Q: What chemical problem does this site pose? The target is an RCK C-terminal domain-containing protein from unclassified Hydrotalea, and the binder is a 93-residue minibinder.

Target sequence: MATIVSKPDVVAFIDYLTGHEDESMNIESVGYEQLPAAIRNSTLQQIMDWQKTGVNCIGIKQKNGRFLINPPENTVISDGMKLIILGSKQQIHKMKLNLG

Starting binder: HDDDDETEEELMEELEELIEIYYDVPADEISSELIRRAIRAMKKLAKLRKKKGDKDAKRYLRLVKRVERMVKDGSEKDEIVALILLVMLLLPA

Co-folded model of the target and the binder:
């Protein structure tokens, strides 16, 4: 399950990370335990759709402590995992309100 | 200062070694020294590519500067390590 990104995908991803040219871009972590119970053990896509803030997951810290970078959307988020989230301050704030 | 004359190939080899270490070692065990090594290699390669006219080099340097700021500001290590890994995987390509 390699996280190698092809060159066209790399440019698009960099544009996303820096594309707003916004120095207020923020990175935050969200642990499995911080997710509401109803969405735990869902896929990354389902969690991102649920929170509806426009943030993006750039990586998942797995239970063994190792990272999966640019994870597939069908990755199941299970106990012991932590999401690394990228978004604007406003998006992160809304996400944190949704987490409760 | 001998590292100032490193070639692009040598920097790419350093980044490949670091990527392997970062994947093999739990994020909590990644040392400050490994973080400094990664930042150094990423920055030098991005500057070298900027000198060669790579149009993405400025974006990469901005990401490296973000990593440096996060370290200075005491951001969580998991966030620092994730961004470092992302940049190391993107930059050599």
């Amino acid at each position: 399950m390699a996280t190698i990104v092809s060159k066209p995908d790399v440019v698009a991803f960099i544009d996303y990370l820096t594309g707003h040219e916004d120095e207020s871009m923020n990175i935050e972590s969200v642990g499995y335990e911080q997710l509401p119970a109803a969405i735990r053990n869902s896929t990354l896509q389902q969690i991102m759709d649920w929170q509806k803030t426009g943030v993006n997951c750039i990586g998942i810290k797995q239970k063994n402590g190792r990272f999966l970078i640019n994870p597939p959307e069908n990755t199941v988020i299970s106990d012991g995992m932590k999401l690394i989230i990228l978004g604007s301050k406003q998006q992160i704030h809304k996400m944190k309100l949704n987490l409760g | 200062h001998d590292d100032d004359d490193e070639t692009e190939e040598e920097l790419m080899e350093e980044l490949e070694e670091l990527i392997e270490i970062y994947y093999d070692v739990p994020a909590d065990e990644i040392s400050s020294e490994l973080i400094r090594r990664a930042i150094r290699a990423m920055k030098k390669l991005a500057k070298l590519r900027k000198k060669k006219g790579d149009k993405d080099a400025k974006r990469y340097l901005r990401l490296v500067k973000r990593v440096e700021r996060m370290v200075k500001d005491g951001s969580e290590k998991d966030e620092i390590v994730a961004l470092i890994l992302l940049v190391m995987l993107l930059l050599p390509a």

A: The site's helices and strands mix greasy side chains with charged ones. A binder has to cover nonpolar surface while leaving nearby charges either paired or in water. Every structure here, and every gain, loss or tie, is computed rather than measured.

Q: Can you tell me how binding shifts, if at all, with the binder replacement E76Q?

A: It is not predicted to shift appreciably. Binder E76, in a loop, has no steady target contact. Glutamine adds a hydrogen bond to target S29, while binder R62 loses its salt bridge to target E21. The starting design remains the running best.

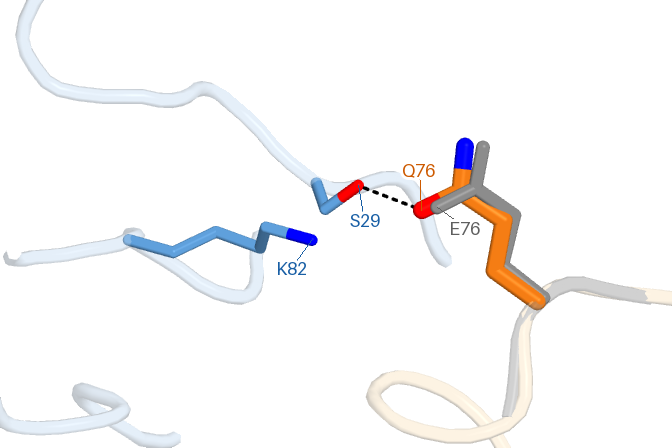
E76Q near target S29 and K82, with the old side chain gray, the new one orange and target residues blue. Here and below, any dashes link polar atoms that lie close in one sampled model; a bond that most other predictions lack is treated as absent in the text.

Q: What is the expected outcome of D78I relative to the running best?

A: Binding is likely to be greatly impaired. Binder D78, on helix 4, lies against target F67 and forms salt bridges with target K61 and K82. Isoleucine touches target S29 and I84 instead, which apparently cannot make up for leaving two lysines without this acidic partner.

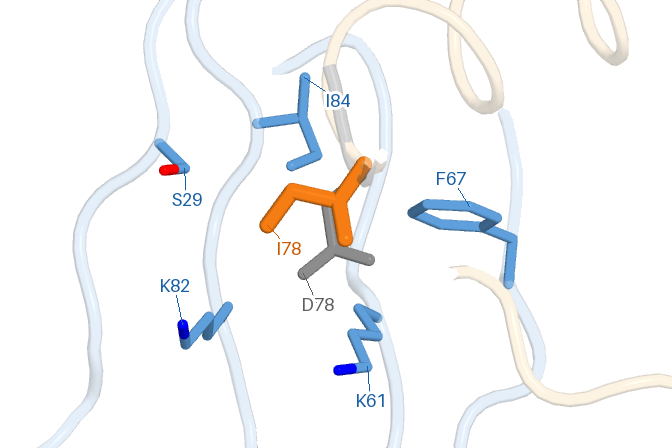
D78I with target S29, K61, F67, K82 and I84.

Q: What verdict would you give R62S?

A: Neutral; predicted binding is about flat. Binder R62, on helix 3, pairs with target E21, whereas serine makes no steady contact. That bridge seems to be worth little, as is common when water competes for the charges.

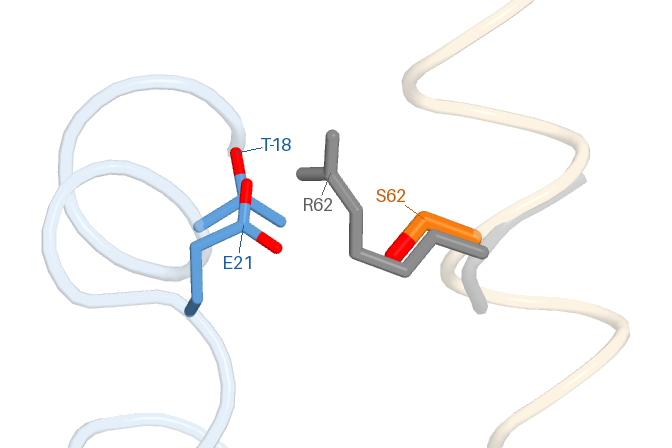
R62S with target T18 and E21.

Q: How does binding shift, if at all, with L85R?

A: It shifts sharply downward in the prediction. Binder L85, on helix 4, rests on target F67 and I69. The variant cannot be placed reliably, so its contacts are unknown, but pressing a charge against that nonpolar patch is probably costly.

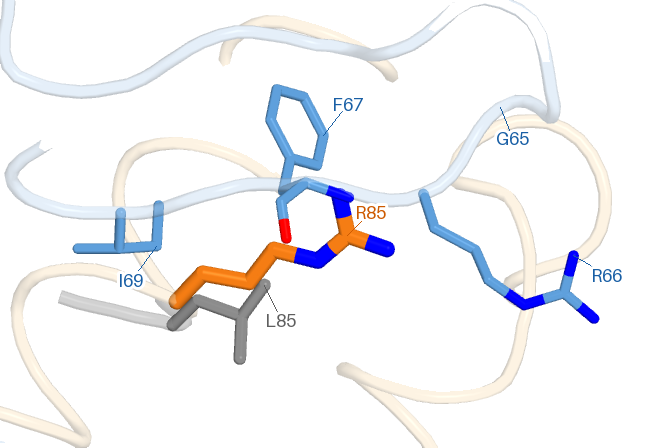
L85R laid onto the earlier design's pose, with target G65, R66, F67 and I69.

Q: What should I expect of Y23H?

A: Binding is likely comparable to the running best. This helix 1 position makes a backbone hydrogen bond to target R66 with either side chain, which may explain the tolerance.

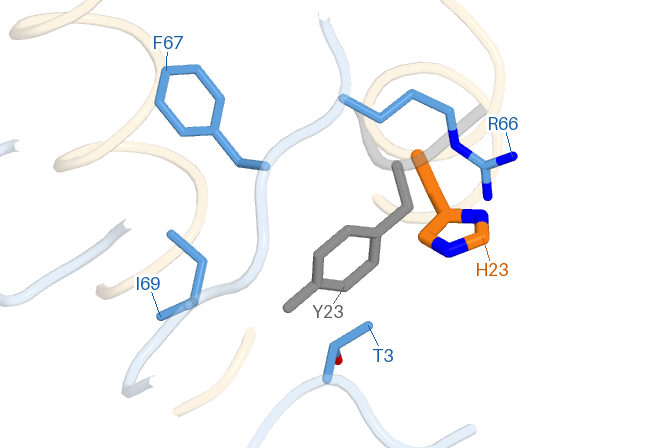
Y23H with target T3, R66, F67 and I69.

Q: What is your verdict on L90I?

A: Neutral; modelled binding hardly moves. Leucine and isoleucine both reach from helix 4 to target V10 and I14, so this nonpolar spot seems indifferent to where the side chain branches.

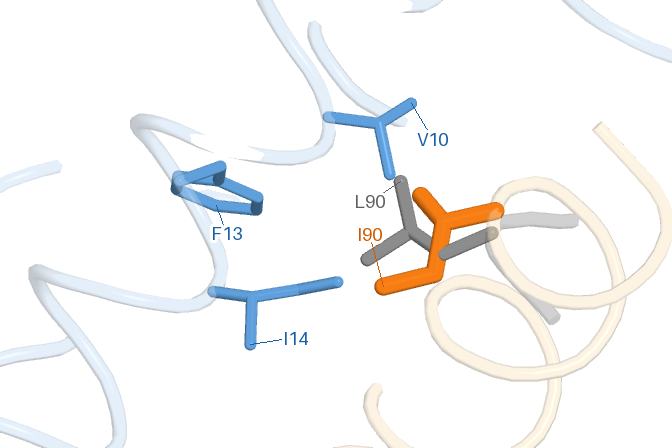
L90I with target V10, F13 and I14.

Q: Does binding shift with A27L?

A: It is predicted to shift downward. Both loop residues touch target F67 and make a backbone-to-backbone hydrogen bond with target G65. Elsewhere, helix 3 contacts rearrange and binder D78 loses touch with target F67. The larger leucine may nudge the binder's seating, though its own contacts do not explain the loss.

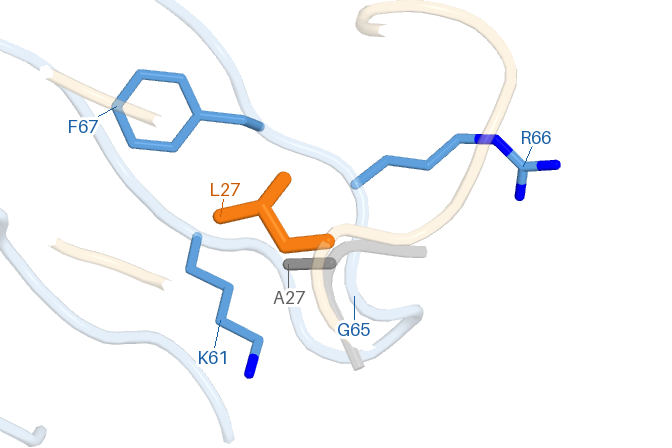
A27L with target K61, G65, R66 and F67.

Q: How is the binder's R66M expected to compare with the running best?

A: Binding is likely improved. Binder R66, on helix 3, hydrogen-bonds to the backbone of target M25. Methionine gives that up and lies along target M25, N26 and I27, suggesting that this stretch prefers a flexible nonpolar cover to a charged hydrogen-bond donor. R66M is carried forward in the new running best.

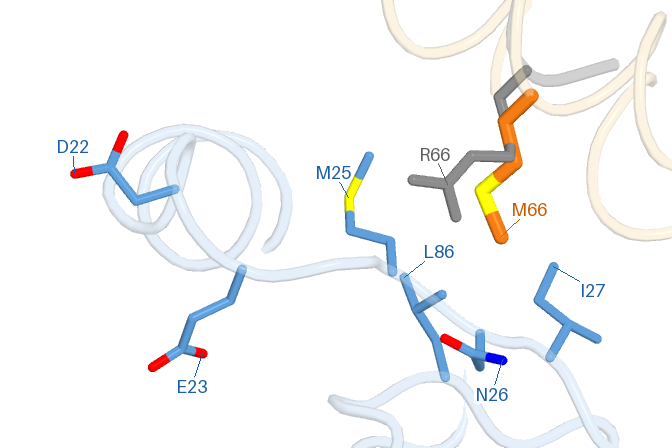
R66M with target D22, E23, M25, N26, I27 and L86.

Q: What verdict does L89S get on that background?

A: Neutral; computed binding is about level. Binder L89, late in helix 4, contacts target V5 and I69, while serine only grazes target I69 and N70. The leucine's packing appears dispensable, but the variant is not kept.

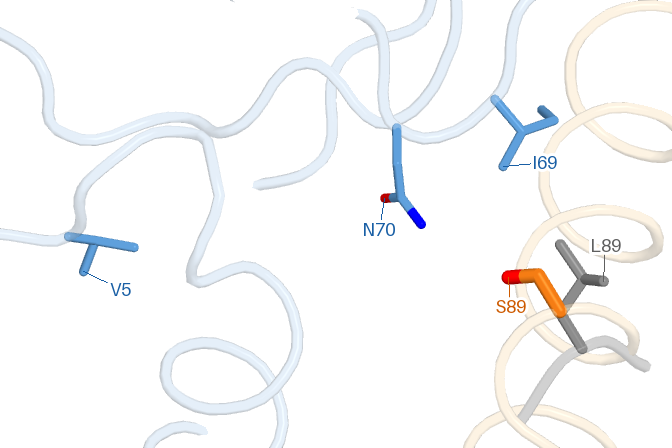
L89S with target V5, I69 and N70.

Q: Which way, if either, does E79F move binding?

A: Far downward, by prediction. Binder E79, on helix 4, sits against target I27, E28 and S29, hydrogen-bonding to both the backbone and side chain of that serine. Phenylalanine would remove a like-charge encounter with target E28, but it can make neither bond, and no dependable bound arrangement emerges. The lost bonds, the ring's bulk or both may be responsible.

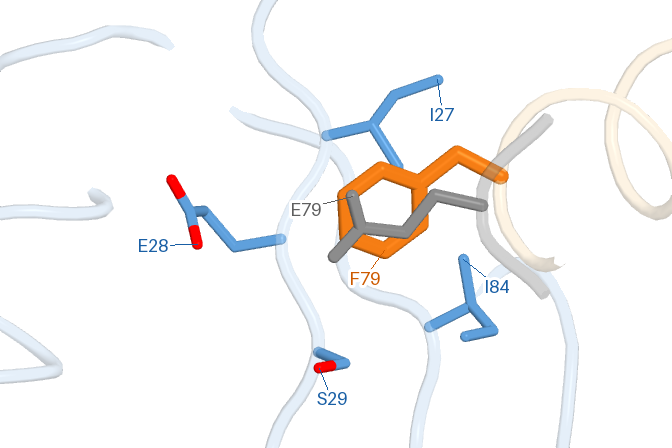
E79F with target I27, E28, S29 and I84.

Q: What is the expected outcome of L85F?

A: Binding is likely improved over the running best. Phenylalanine meets the same target residues as leucine, F67 and I69, with a few contacts changing elsewhere. Its broad ring plausibly covers them better and gives target F67 an aromatic partner. A nonpolar preference here also fits the result with arginine. L85F joins R66M in the running best.

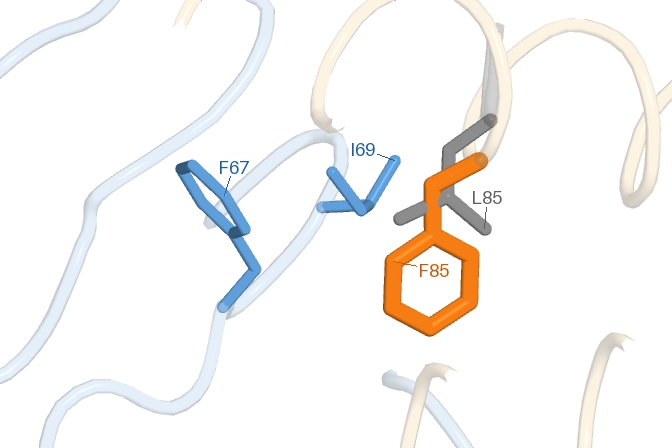
L85F with target F67 and I69.

Q: How would you judge the binder's L86M?

A: Unfavourable; predicted binding goes down. Binder L86, on helix 4, nestles among target V10, I58 and I69. Methionine keeps the latter two and trades V10 for target F13 and N70. Meanwhile, binder L63 loses target M25, binder D78 loses target F67, and binder E76 loses a salt bridge it now makes to target K82. The longer, unbranched chain may unsettle the wider fit.

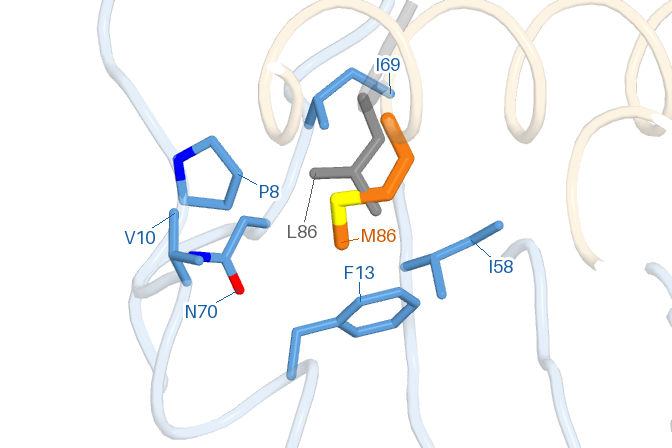
L86M with target V10, F13, I58, I69 and N70.

Q: Is there any shift with D56Y?

A: The modelled shift is downward. Binder D56, on helix 3, has no steady target partner, while tyrosine reaches target K7 and V11. These contacts do not explain the decline, but they show that touching more of the target need not help.

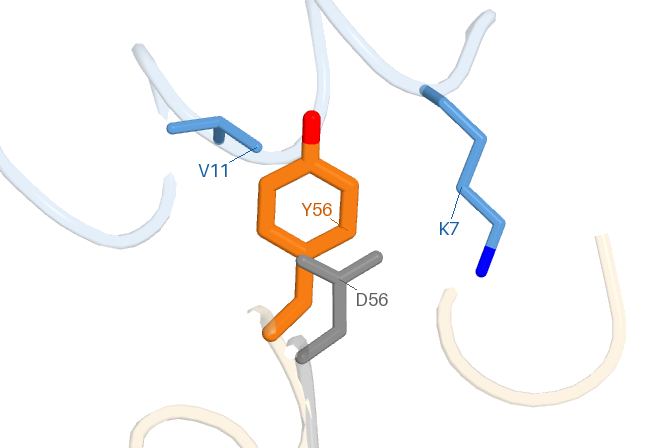
D56Y with target K7 and V11.

Q: What do you expect from E76R relative to the running best?

A: Binding is likely much weaker. In this running best, binder E76 hydrogen-bonds to target S29 and pairs with target K82. Arginine retains the hydrogen bond but loses the salt bridge, and probably repels the lysine. Glutamine is tolerated in the starting design, where there is no steady bridge to lose, so the costs of losing the pair and adding a positive charge cannot be separated.

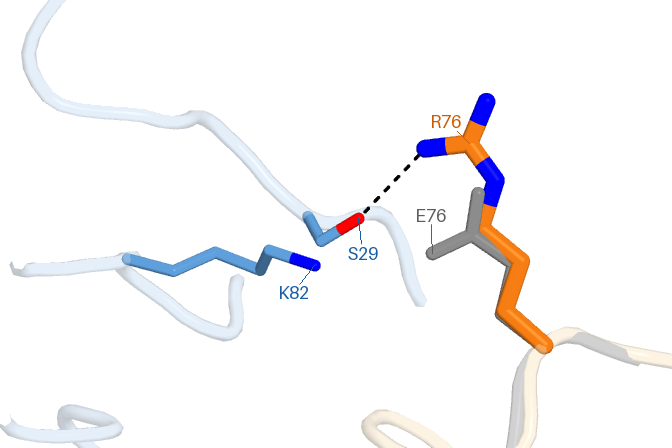
E76R with target S29 and K82.

Q: What is the verdict on R59E?

A: Unfavourable; computed binding falls. Binder R59, on helix 3, lies across target V11 and I14 and forms a salt bridge with target D15. Glutamate keeps only the I14 contact. It presumably suffers from both shorter reach and a charge that matches the target's aspartate.

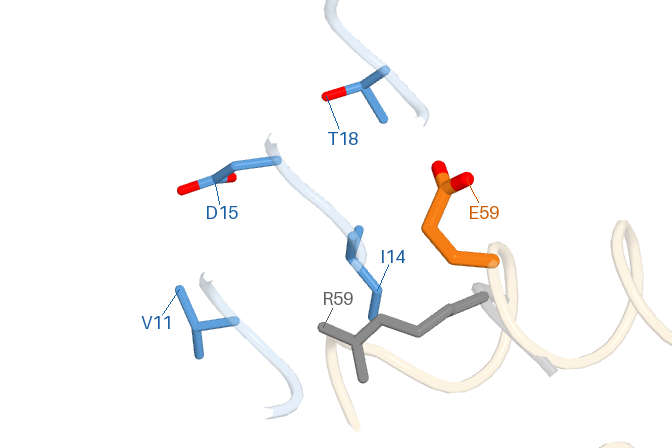
R59E with target V11, I14, D15 and T18.

Q: Can you tell me whether D24N shifts binding?

A: No real shift is predicted. Binder D24, on helix 1, makes a backbone hydrogen bond to target R66, which asparagine merely brushes. Neither that bond nor the negative charge seems essential.

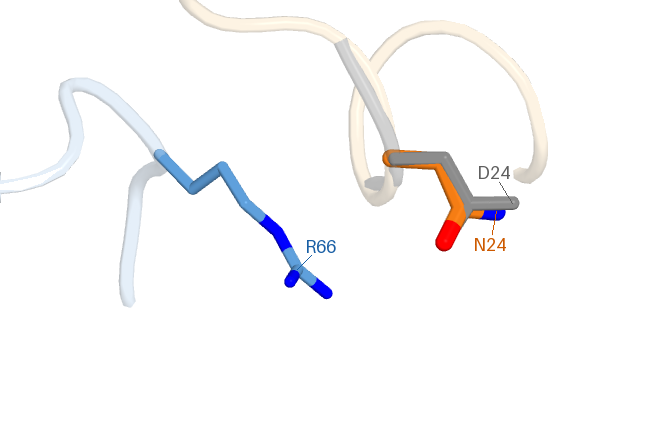
D24N with target R66.

Q: What is expected of L89S now that the binder carries F85?

A: Binding is likely comparable again. Leucine leans on target I69 and serine scarcely reaches it. A tie on both backgrounds strengthens the inference that this position contributes little. The running best keeps its leucine.

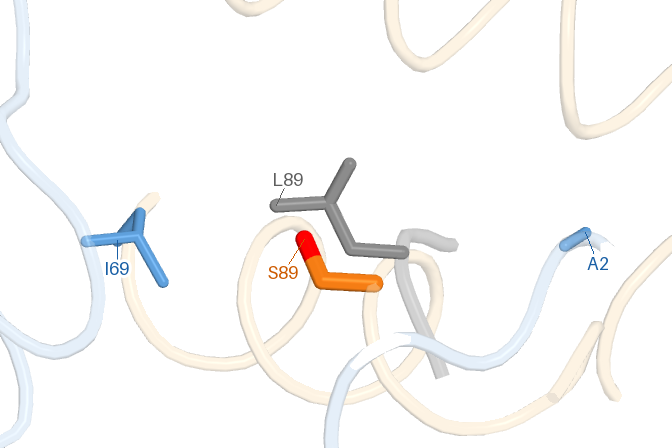
L89S with target A2 and I69.

Q: What verdict would you give D78N?

A: Strongly unfavourable; predicted binding drops steeply. Binder D78 bridges target K61 and K82 beside target F67, and the asparagine variant has no trustworthy placement. Asparagine is nearly the same size and shape as aspartate but is uncharged. Taken with D78I, that points to the negative charge as what matters here.

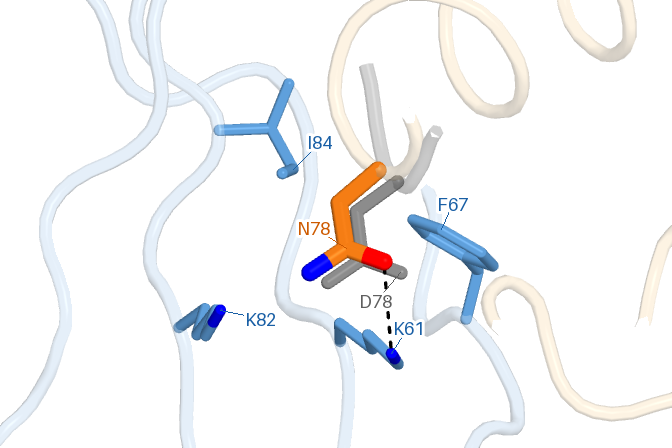
D78N with target K61, F67, K82 and I84.

Q: Which design comes out best overall?

A: The one carrying R66M and L85F, which is predicted to bind far better than the start and has a confidently modelled interface.

Final binder: HDDDDETEEELMEELEELIEIYYDVPADEISSELIRRAIRAMKKLAKLRKKKGDKDAKRYLRLVKMVERMVKDGSEKDEIVALIFLVMLLLPA

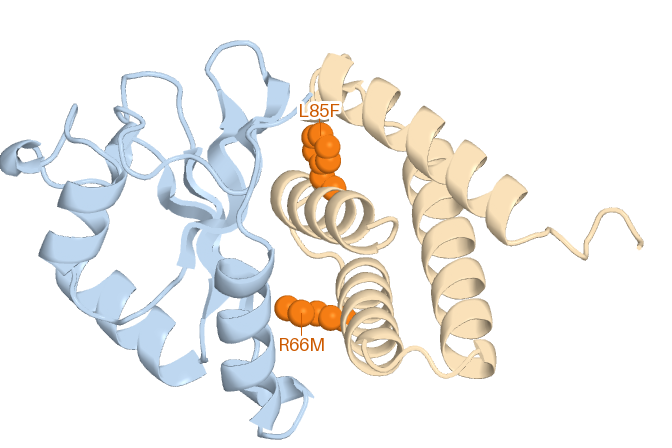
The whole final complex, with the target pale blue, the binder pale orange and the changed side chains, M66 and F85, as orange spheres.

Q: So what does this target want from a binder?

A: The predictions favor nonpolar cover in two places: methionine at binder position 66, along target M25 to I27, and phenylalanine at binder position 85, against target F67 and I69. Shape seems to count too, since leucine does better than methionine at binder position 86, and alanine better than leucine at binder position 27.

Around that cover, they favor particular charged side chains. Binder D78 pairs with target K61 and K82, binder E76 also pairs with target K82, binder E79 hydrogen-bonds to target S29, and binder R59 meets target D15. Binder positions 23, 24, 62, 89 and 90 tolerate the replacements tried.

In the binder, the predictions argue against removing the charge at 78, reversing it at 59 or 76, putting arginine at 85, or exchanging the acid at 56 or 79 for an aromatic ring.